Engineer: What surface does this antibody Fv cover on its target, the RCAP_Rcc01079 family spike base protein from Alphaproteobacteria?

Target: MKDKAIHISRHNGSPGENLWPITPSDDADLAFVTRGLYVGGDGDLMVIPWNGGELGDPVPIVGVLAGSLLPFRVARVLATGTTATNIVGID

Starting design: VH: QVQLVQSGSELKKPGASVKVSCKASEYGSTIKFLNWVKQAPGQGFEWMGWIYTETGAPTYAQGFTGRFVFSLDTSVSTAYLQISSLKAEDTATYYCANMDDNEFDYWGQGTTVTVSS VL: DVVMTQTPPSLPVNPGEPASISCRSSQSLLRPNAPYQLHWYLQKPGQSPQLLIYKLSNRASGVPDRFSGSGSGTDFTLKISWVEAEDVGVYFCSQYIHNLVTFGGGTKLEIK

Computed backbone of the complex, before any changes:
């Protein structure tokens, strides 16, 4: 398998190479800070954005439509305030 | 076991202020979104908003963005609802409640505030 | 805003008879592949509210199986297969959508 992009440095705007399901948690940060989120089921997200590792305030993202791709760097997806489903982290 | 214990009932005049307290017996990882809910006499419930207990950041429902202030004092594990410039329409029982998984799992016993001249 | 309308406002029932309480939302609460964020609470006389049914049809811990929740779209129902004296109180539905909680107006269940 050949990779035509092998000579291009990776940055925050690059296409995602790692995808993982996110289980919302009020207690734990994500294993990795995202470069984006995919949302498969309509709803709200309650997130803590990446802010240099400081414990931040929760930020609601209201009314996310199914199939949305959100280009946000997120450190935690909280269970409380999240009604969206099938949340996939992108790194 | 989560327990929410509220301060006693208050009788106030219009224009005064009141500060309702809500003390948690088990504070920290189990109580992260402490909500305030208003129940006017003979009426249903009206959600006022919450405070995120890890940072003290409040979120207010529309209609409660003015005279209402949520605060948290972690040194005594107590949340507060302050209502300034009291009006007759503020006469109600105010509940604190924990939100877990988008429903209210534990409620305080309620604090009745009566505003009359 | 999502308005929750409960009927009836008062429900006198003889012990041992069934009861049914309706809750209607001004917008559909249906979400693809997601549970309804529609909950039921009971406030017994002189007490604070307690959770009965969460996410449409799930009974909270300690709630008897004579209580059941159902519905879809905008129309939701709490049923009591047979009413006991301990069931008296005010029943409220609630919903959560768009970072906003709203409650129904309540249904007072009384023993005839």
């Amino acid at each position: 398998m050949k990779d035509k992009a092998i000579h291009i440095s990776r940055h925050n705007g690059s296409p995602g190479e790692n995808l993982w399901p996110i289980t919302p948690s009020d207690d734990a940060d994500l294993a990795f800070v995202t470069r984006g989120l995919y949302v498969g089921g309509d709803g709200d997200l309650m997130v803590i954005p990446w802010n240099g590792g400081e414990l931040g305030d929760p930020v609601p993202i209201v009314g996310v439509l199914a199939g949305s791709l959100l280009p946000f760097r997120v450190a935690r997806v909280l269970a409380t305030g999240t009604t969206a489903t099938n949340i996939v982290g992108i790194d | 076991q989560v327990q929410l214990v509220q301060s006693g009932s208050e009788l106030k005049k219009p224009g005064a202020s009141v500060k309702v307290s809500c003390k948690a017996s088990e504070y920290g990882s189990t109580i992260k979104f402490l909500n305030w809910v208003k129940q006017a006499p003979g009426q249903g419930f009206e959600w006022m908003g919450w405070i995120y207990t890890e940072t003290g950041a409040p979120t207010y429902a529309q209609g409660f963005t003015g005279r209402f202030v949520f605060s948290l004092d972690t040194s005594v594990s107590t949340a507060y609802l302050q209502i300034s410039s009291l009006k007759a329409e503020d006469t109600a029982t105010y509940y604190c409640a924990n939100m877990d998984d988008n429903e209210f799992d534990y409620w305080g016993q309620g604090t009745t505030v009566t505003v009359s001249s | 805003d999502v308005v929750m309308t409960q009927t009836p406002p008062s429900l006198p029932v003889n012990p041992g008879e069934p009861a049914s309480i309706s809750c209607r939302s001004s917008q559909s609460l249906l979400r693809p592949n997601a549970p309804y964020q529609l909950h039921w609470y009971l406030q017994k006389p002189g007490q604070s509210p307690q959770l009965l049914i969460y996410k449409l049809s799930n009974r909270a811990s300690g709630v008897p199986d004579r209580f059941s929740g159902s519905g879809s779209g905008t129309d939701f129902t709490l049923k009591i297969s047979w009413v006991e004296a301990e069931d008296v109180g005010v029943y409220f539905c609630s919903q959560y959508i768009h970072n906003l909680v709203t409650f129904g107006g309540g249904t007072k269940l009384e023993i005839k």

Analyst: It covers loops rich in aspartate, threonine and glycine, beside a hydrophobic patch formed by target Met46, Pro58 and Leu78. All structures and binding effects here are computed predictions, not laboratory measurements. HC and LC mark the binder's heavy and light chains, each numbered sequentially.

Engineer: The first candidate is HC Tyr52Asp + HC Asp100Gly + LC Arg31Met. The tyrosine rests on target Pro58, the original aspartate sits near target Asp26, and the arginine hydrogen-bonds to the backbone of target Asp42 and Thr83.

Analyst: Predicted affinity decreases sharply, and no reliable pose emerges. Trading an aromatic ring for a charge beside the hydrophobic patch may contribute.

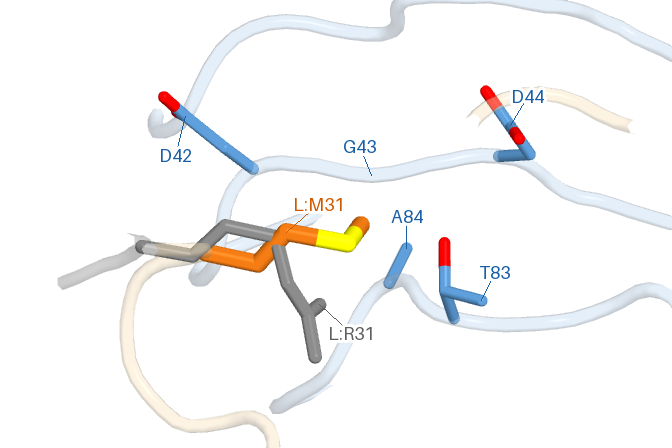
LC Arg31Met is overlaid on the earlier pose near target Asp42 and Thr83, with the old side chain gray, the new orange and the target blue. Throughout, dashed lines are the polar contacts of just the one model drawn; the text follows the consensus of the predictions, so the two can differ.

Engineer: What about LC Gln37Thr? The glutamine lies against target Thr83.

Analyst: The calculation disfavors it. The pose is uncertain, but threonine may be too short to keep that contact.

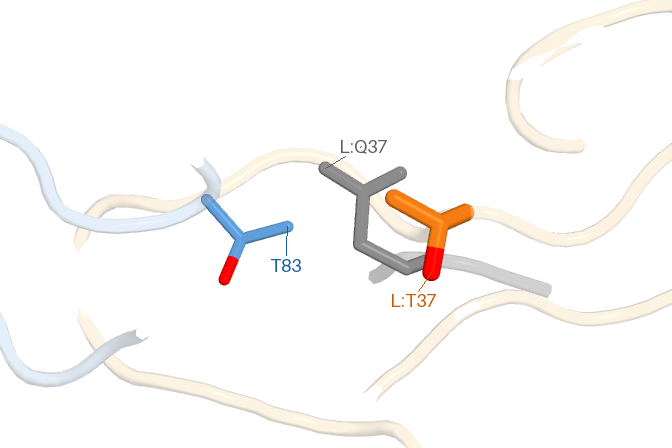
LC Gln37Thr is shown beside target Thr83.

Engineer: Take HC Phe33Tyr + HC Tyr52Arg + LC Pro32Ser. Both original aromatics meet target Pro58, the phenylalanine also covers target Leu78 and Thr80, and the proline grazes target Asp42.

Analyst: It is far inferior by the score and cannot be placed reliably. Added polarity may suit the hydrophobic patch poorly.

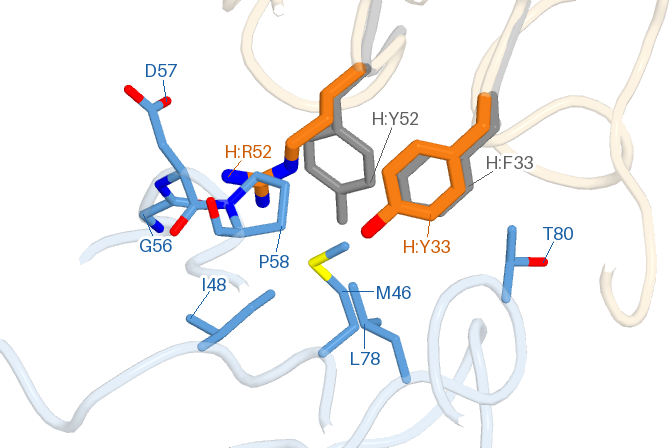
HC Tyr52Arg + HC Phe33Tyr are overlaid on the earlier pose near target Pro58, Leu78 and Thr80.

Engineer: And HC Asp101Glu + LC Pro32Arg? The old residues just brush target Thr80 and Asp42, respectively.

Analyst: Predicted affinity is essentially unchanged, so the start remains the current lead. The glutamate makes only light contact. The arginine meets target Ala66 and hydrogen-bonds through its backbone to target Asp42, while LC Asn33 gains bonds to target Gly40 and Thr85. The contacts don't explain the lack of benefit.

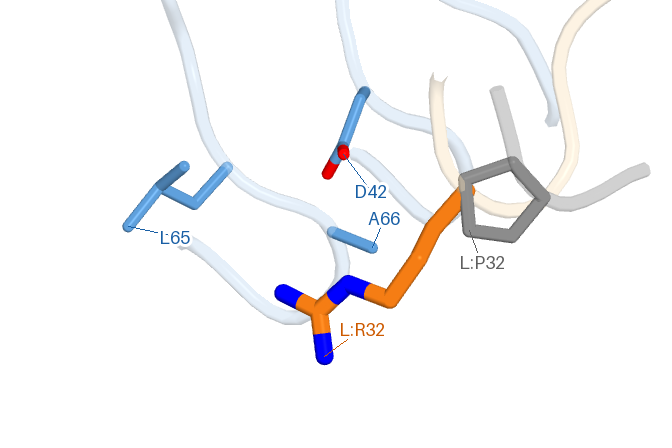
LC Pro32Arg is shown with target Asp42 and Ala66.

Engineer: How does HC Tyr52Leu + HC Asp100Leu fare, changing the residues by target Pro58 and Asp26?

Analyst: Predicted affinity decreases, with no dependable pose. Leucine may be a poor replacement for the flat ring, though the substitutions aren't separated.

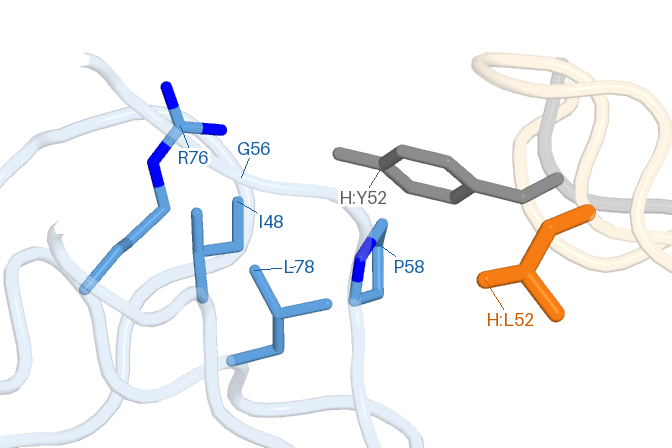
HC Tyr52Leu is shown near target Pro58 and Leu78.

Engineer: Consider HC Tyr52Phe + HC Thr55Leu. The tyrosine contacts target Pro58; the threonine touches target Leu55 and hydrogen-bonds to target Asp57.

Analyst: The calculation strongly disfavors the pair and leaves its placement unresolved. Both substitutions remove a hydroxyl, and losing the threonine's hydrogen bond is one plausible cost.

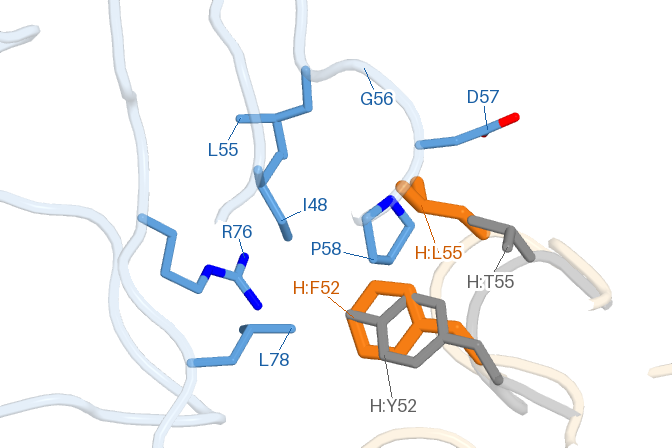
HC Tyr52Phe + HC Thr55Leu are shown with target Leu55, Asp57 and Pro58.

Engineer: Next is HC Asp100Gly + LC Arg31Ser + LC Ile97Thr. The aspartate neighbors target Asp26, the arginine bonds to target Asp42 and Thr83, and the isoleucine skims target Asp44.

Analyst: It is about level by the score and isn't kept. The new residues make little or no contact. LC Asn33 settles against target Thr85, but HC Lys32 and HC Asn102 lose hydrogen bonds. Relief of charge repulsion may offset the losses.

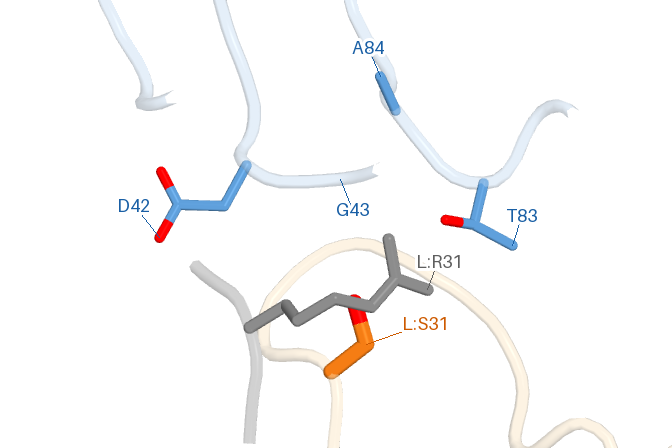
LC Arg31Ser is shown near target Asp42 and Thr83.

Engineer: What of HC Tyr52Gly + HC Ala57Gly + HC Asn102Asp? The originals contact target Pro58, Asp57 and the Gly81 and Thr82 backbone, respectively.

Analyst: Predicted affinity decreases steeply, without a trustworthy pose. Glycines remove packing surface, and aspartate cannot donate hydrogen bonds as the amide does; either could matter.

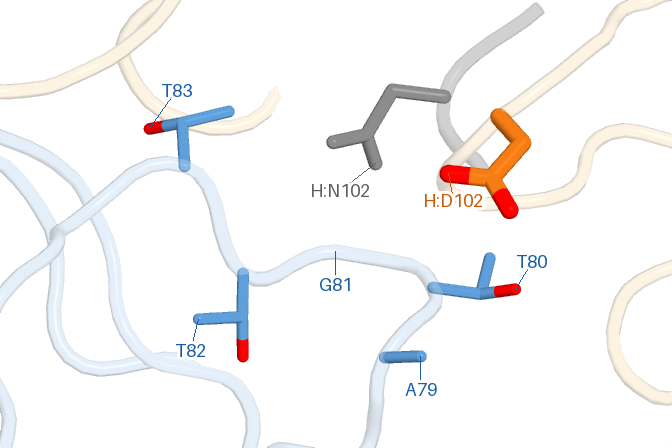
HC Asn102Asp is overlaid on the earlier pose near target Gly81 and Thr82.

Engineer: And HC Thr55Ala alone, at the contact with target Leu55 and Asp57?

Analyst: It is inferior by the score. The geometry is uncertain, but this isolated substitution suggests that threonine's hydrogen bond is useful.

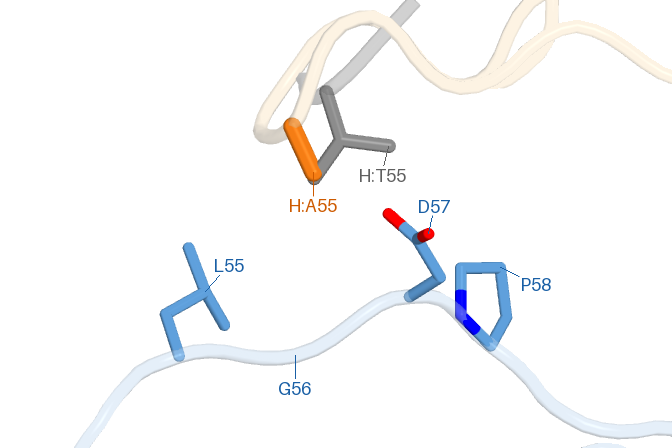
HC Thr55Ala is shown beside target Leu55 and Asp57.

Engineer: How about HC Phe33Ile + LC Asn33Pro? The phenylalanine covers target Pro58, Leu78 and Thr80, while the asparagine just reaches target Thr85.

Analyst: It is heavily disfavored by the calculation, with no clear binding arrangement. Isoleucine may cover the patch poorly, or proline may distort the LC loop.

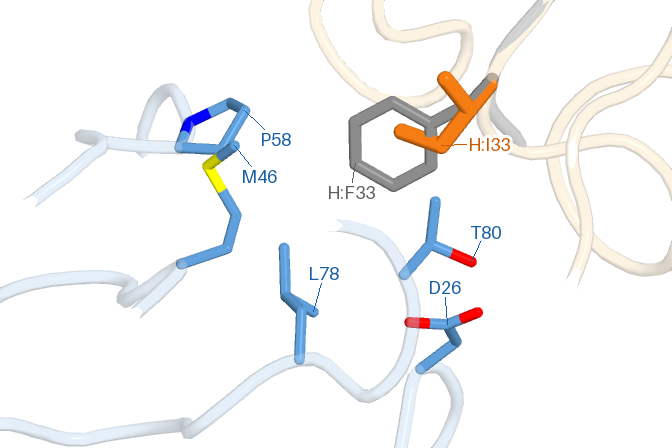
HC Phe33Ile is overlaid on the earlier pose near target Pro58, Leu78 and Thr80.

Engineer: LC Asn99Tyr replaces a residue in faint contact with target Asp44, Met46, Pro60 and Val62. What happens?

Analyst: Predicted affinity decreases greatly. No pose is convincing, but the ring may be too bulky for that space.

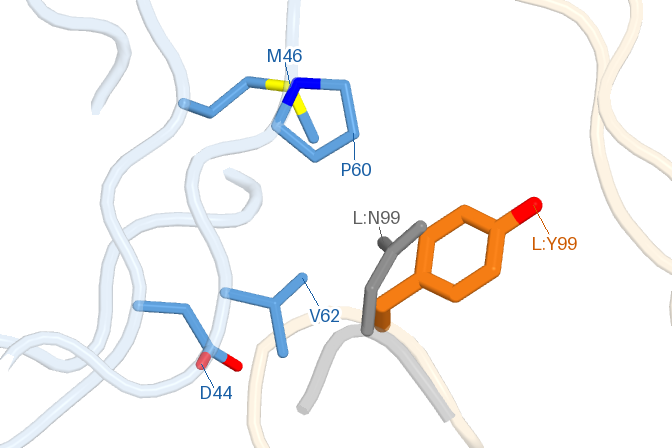
LC Asn99Tyr is overlaid on the earlier pose among target Asp44, Met46, Pro60 and Val62.

Engineer: Consider HC Lys32Arg + HC Asp101Ser + LC His98Tyr. The lysine bonds to the target Asp26 backbone and forms a salt bridge with target Asp27. The aspartate grazes target Thr80, and the histidine hydrogen-bonds to target Asp44.

Analyst: It is much inferior by the score, and its placement is unsettled. The larger arginine or tyrosine might disrupt those polar contacts.

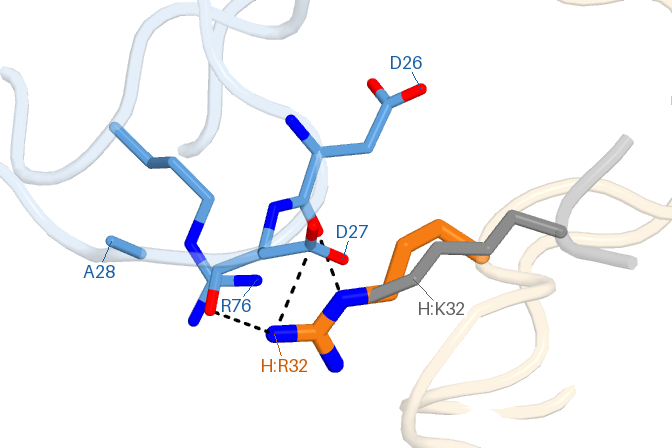
HC Lys32Arg is shown with target Asp26, Asp27 and Arg76.

Engineer: Take HC Asp101Asn + LC Ala34Ser + LC His98Asp. The first two originals lightly touch target Thr80 and Thr85, respectively; the histidine bonds to target Asp44.

Analyst: Predicted affinity increases greatly, making this the current lead. HC Asn101 bonds through its backbone to target Thr80. LC Ser34 hydrogen-bonds to target Thr85 and the target Asp42 backbone. LC Asp98 keeps a backbone bond to target Asp44 despite their like charges.

LC Arg31 loses its hydrogen bonds, while LC Pro32 and LC Asn33 gain bonds to target Asp42, Gly40 and Thr85. Similar gains bring no benefit in the LC Pro32Arg candidate, so the serine's bridge is a plausible contributor, though no substitution is isolated.

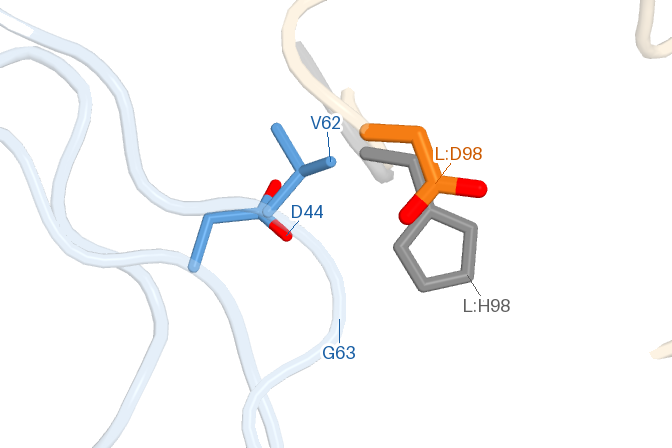
LC His98Asp is shown near target Asp44 and Val62.

Engineer: On that lead, what does LC Asn99Gln do? The asparagine now rests on target Pro60 and bonds through its backbone to target Asp44.

Analyst: The calculation favors it, and it is carried forward. Glutamine keeps those contacts and adds hydrogen bonds to target Asp44 and the target Gly81 backbone. Its extra methylene probably supplies reach without tyrosine's bulk.

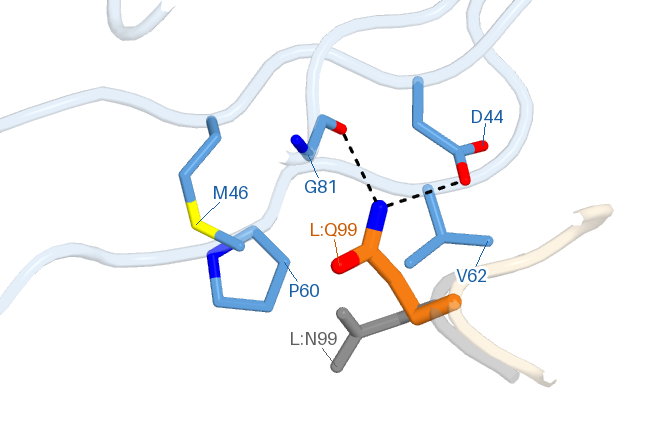
LC Asn99Gln is shown with target Asp44, Pro60 and Gly81.

Engineer: And LC Asn33His + LC Tyr96Phe? The asparagine bonds to target Gly40 and Thr85; the tyrosine lies over target Gly81 and Thr83.

Analyst: This is superior by the score and becomes the current lead. Histidine keeps the backbone bond to target Thr85 but loses the one to target Gly40. Phenylalanine preserves the ring's contacts, and LC Gln99 gains packing against target Asp44. These changes don't clearly explain the improvement.

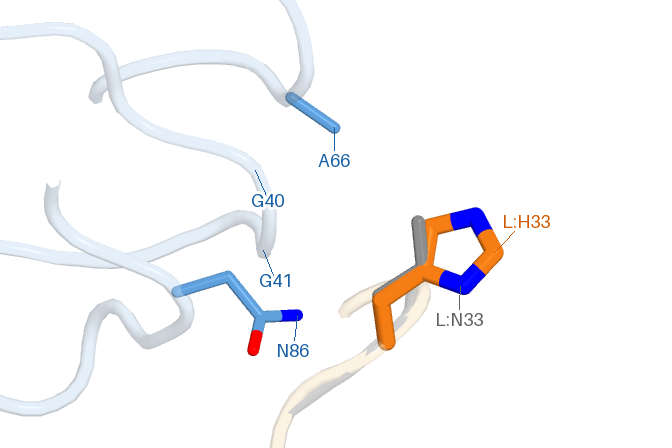
LC Asn33His is shown near target Gly40 and Asn86.

Engineer: What about LC Ser34Gln? The serine bridges target Thr85 and the target Asp42 backbone.

Analyst: Predicted affinity decreases sharply, so serine stays. Glutamine bonds to the backbone of target Asp42 and Thr83 but loses target Thr85, and LC Arg31 stops resting against target Asp42. A short hydroxyl side chain seems to fit this gap better.

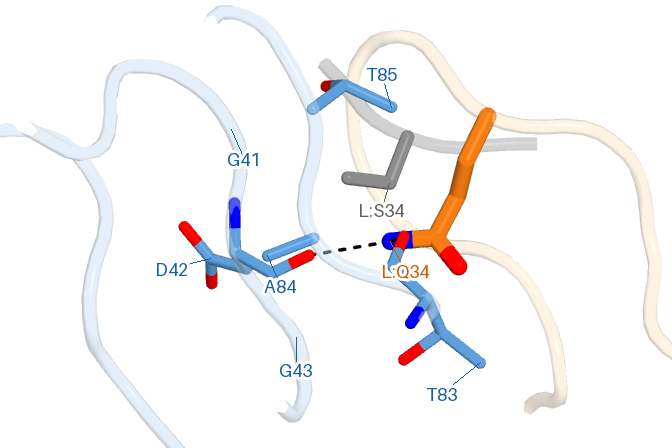
LC Ser34Gln is shown with target Asp42, Thr83 and Thr85.

Engineer: Which design is best overall?

Analyst: It carries HC Asp101Asn + LC Asn33His + LC Ala34Ser + LC Tyr96Phe + LC His98Asp + LC Asn99Gln. It is far superior to the start by the score, with a confidently modelled interface.

Final design: VH: QVQLVQSGSELKKPGASVKVSCKASEYGSTIKFLNWVKQAPGQGFEWMGWIYTETGAPTYAQGFTGRFVFSLDTSVSTAYLQISSLKAEDTATYYCANMDNNEFDYWGQGTTVTVSS VL: DVVMTQTPPSLPVNPGEPASISCRSSQSLLRPHSPYQLHWYLQKPGQSPQLLIYKLSNRASGVPDRFSGSGSGTDFTLKISWVEAEDVGVYFCSQFIDQLVTFGGGTKLEIK

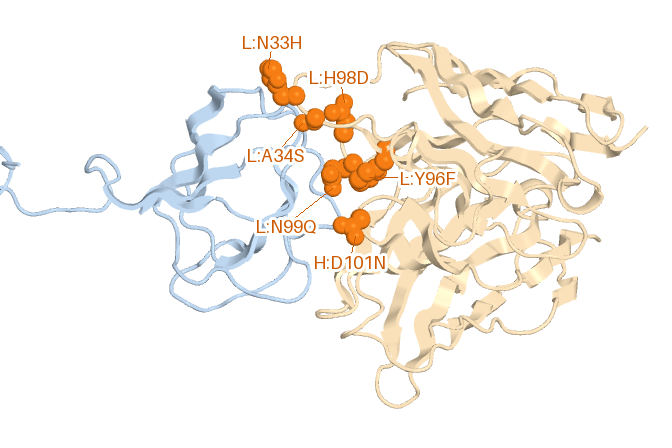
The whole complex shows the target in pale blue, the binder in pale orange and the substituted side chains as orange spheres.

Engineer: What does this target want from a binder?

Analyst: The predictions favor keeping aromatic HC Phe33, HC Trp50 and HC Tyr52 over target Met46, Pro58 and Leu78, although the tryptophan is never varied and the others change only in combinations. Around them, the favored designs keep salt bridges from HC Lys32 to target Asp27 and from HC Glu54 to target Arg76. They also keep the HC Thr55 hydroxyl at target Asp57, the HC Asn102 amide at target Gly81 and Thr82, and LC Gln37 and a ring at LC 96 against target Thr83.

Along the target's loops, the calculation prefers hydrogen-bonding side chains of suitable length: a small serine at LC 34 and a longer glutamine at LC 99. It argues against glutamine at LC 34, a bulky ring at LC 99, and shortening HC Thr55 or LC Gln37. Extra contacts alone do not ensure higher predicted affinity.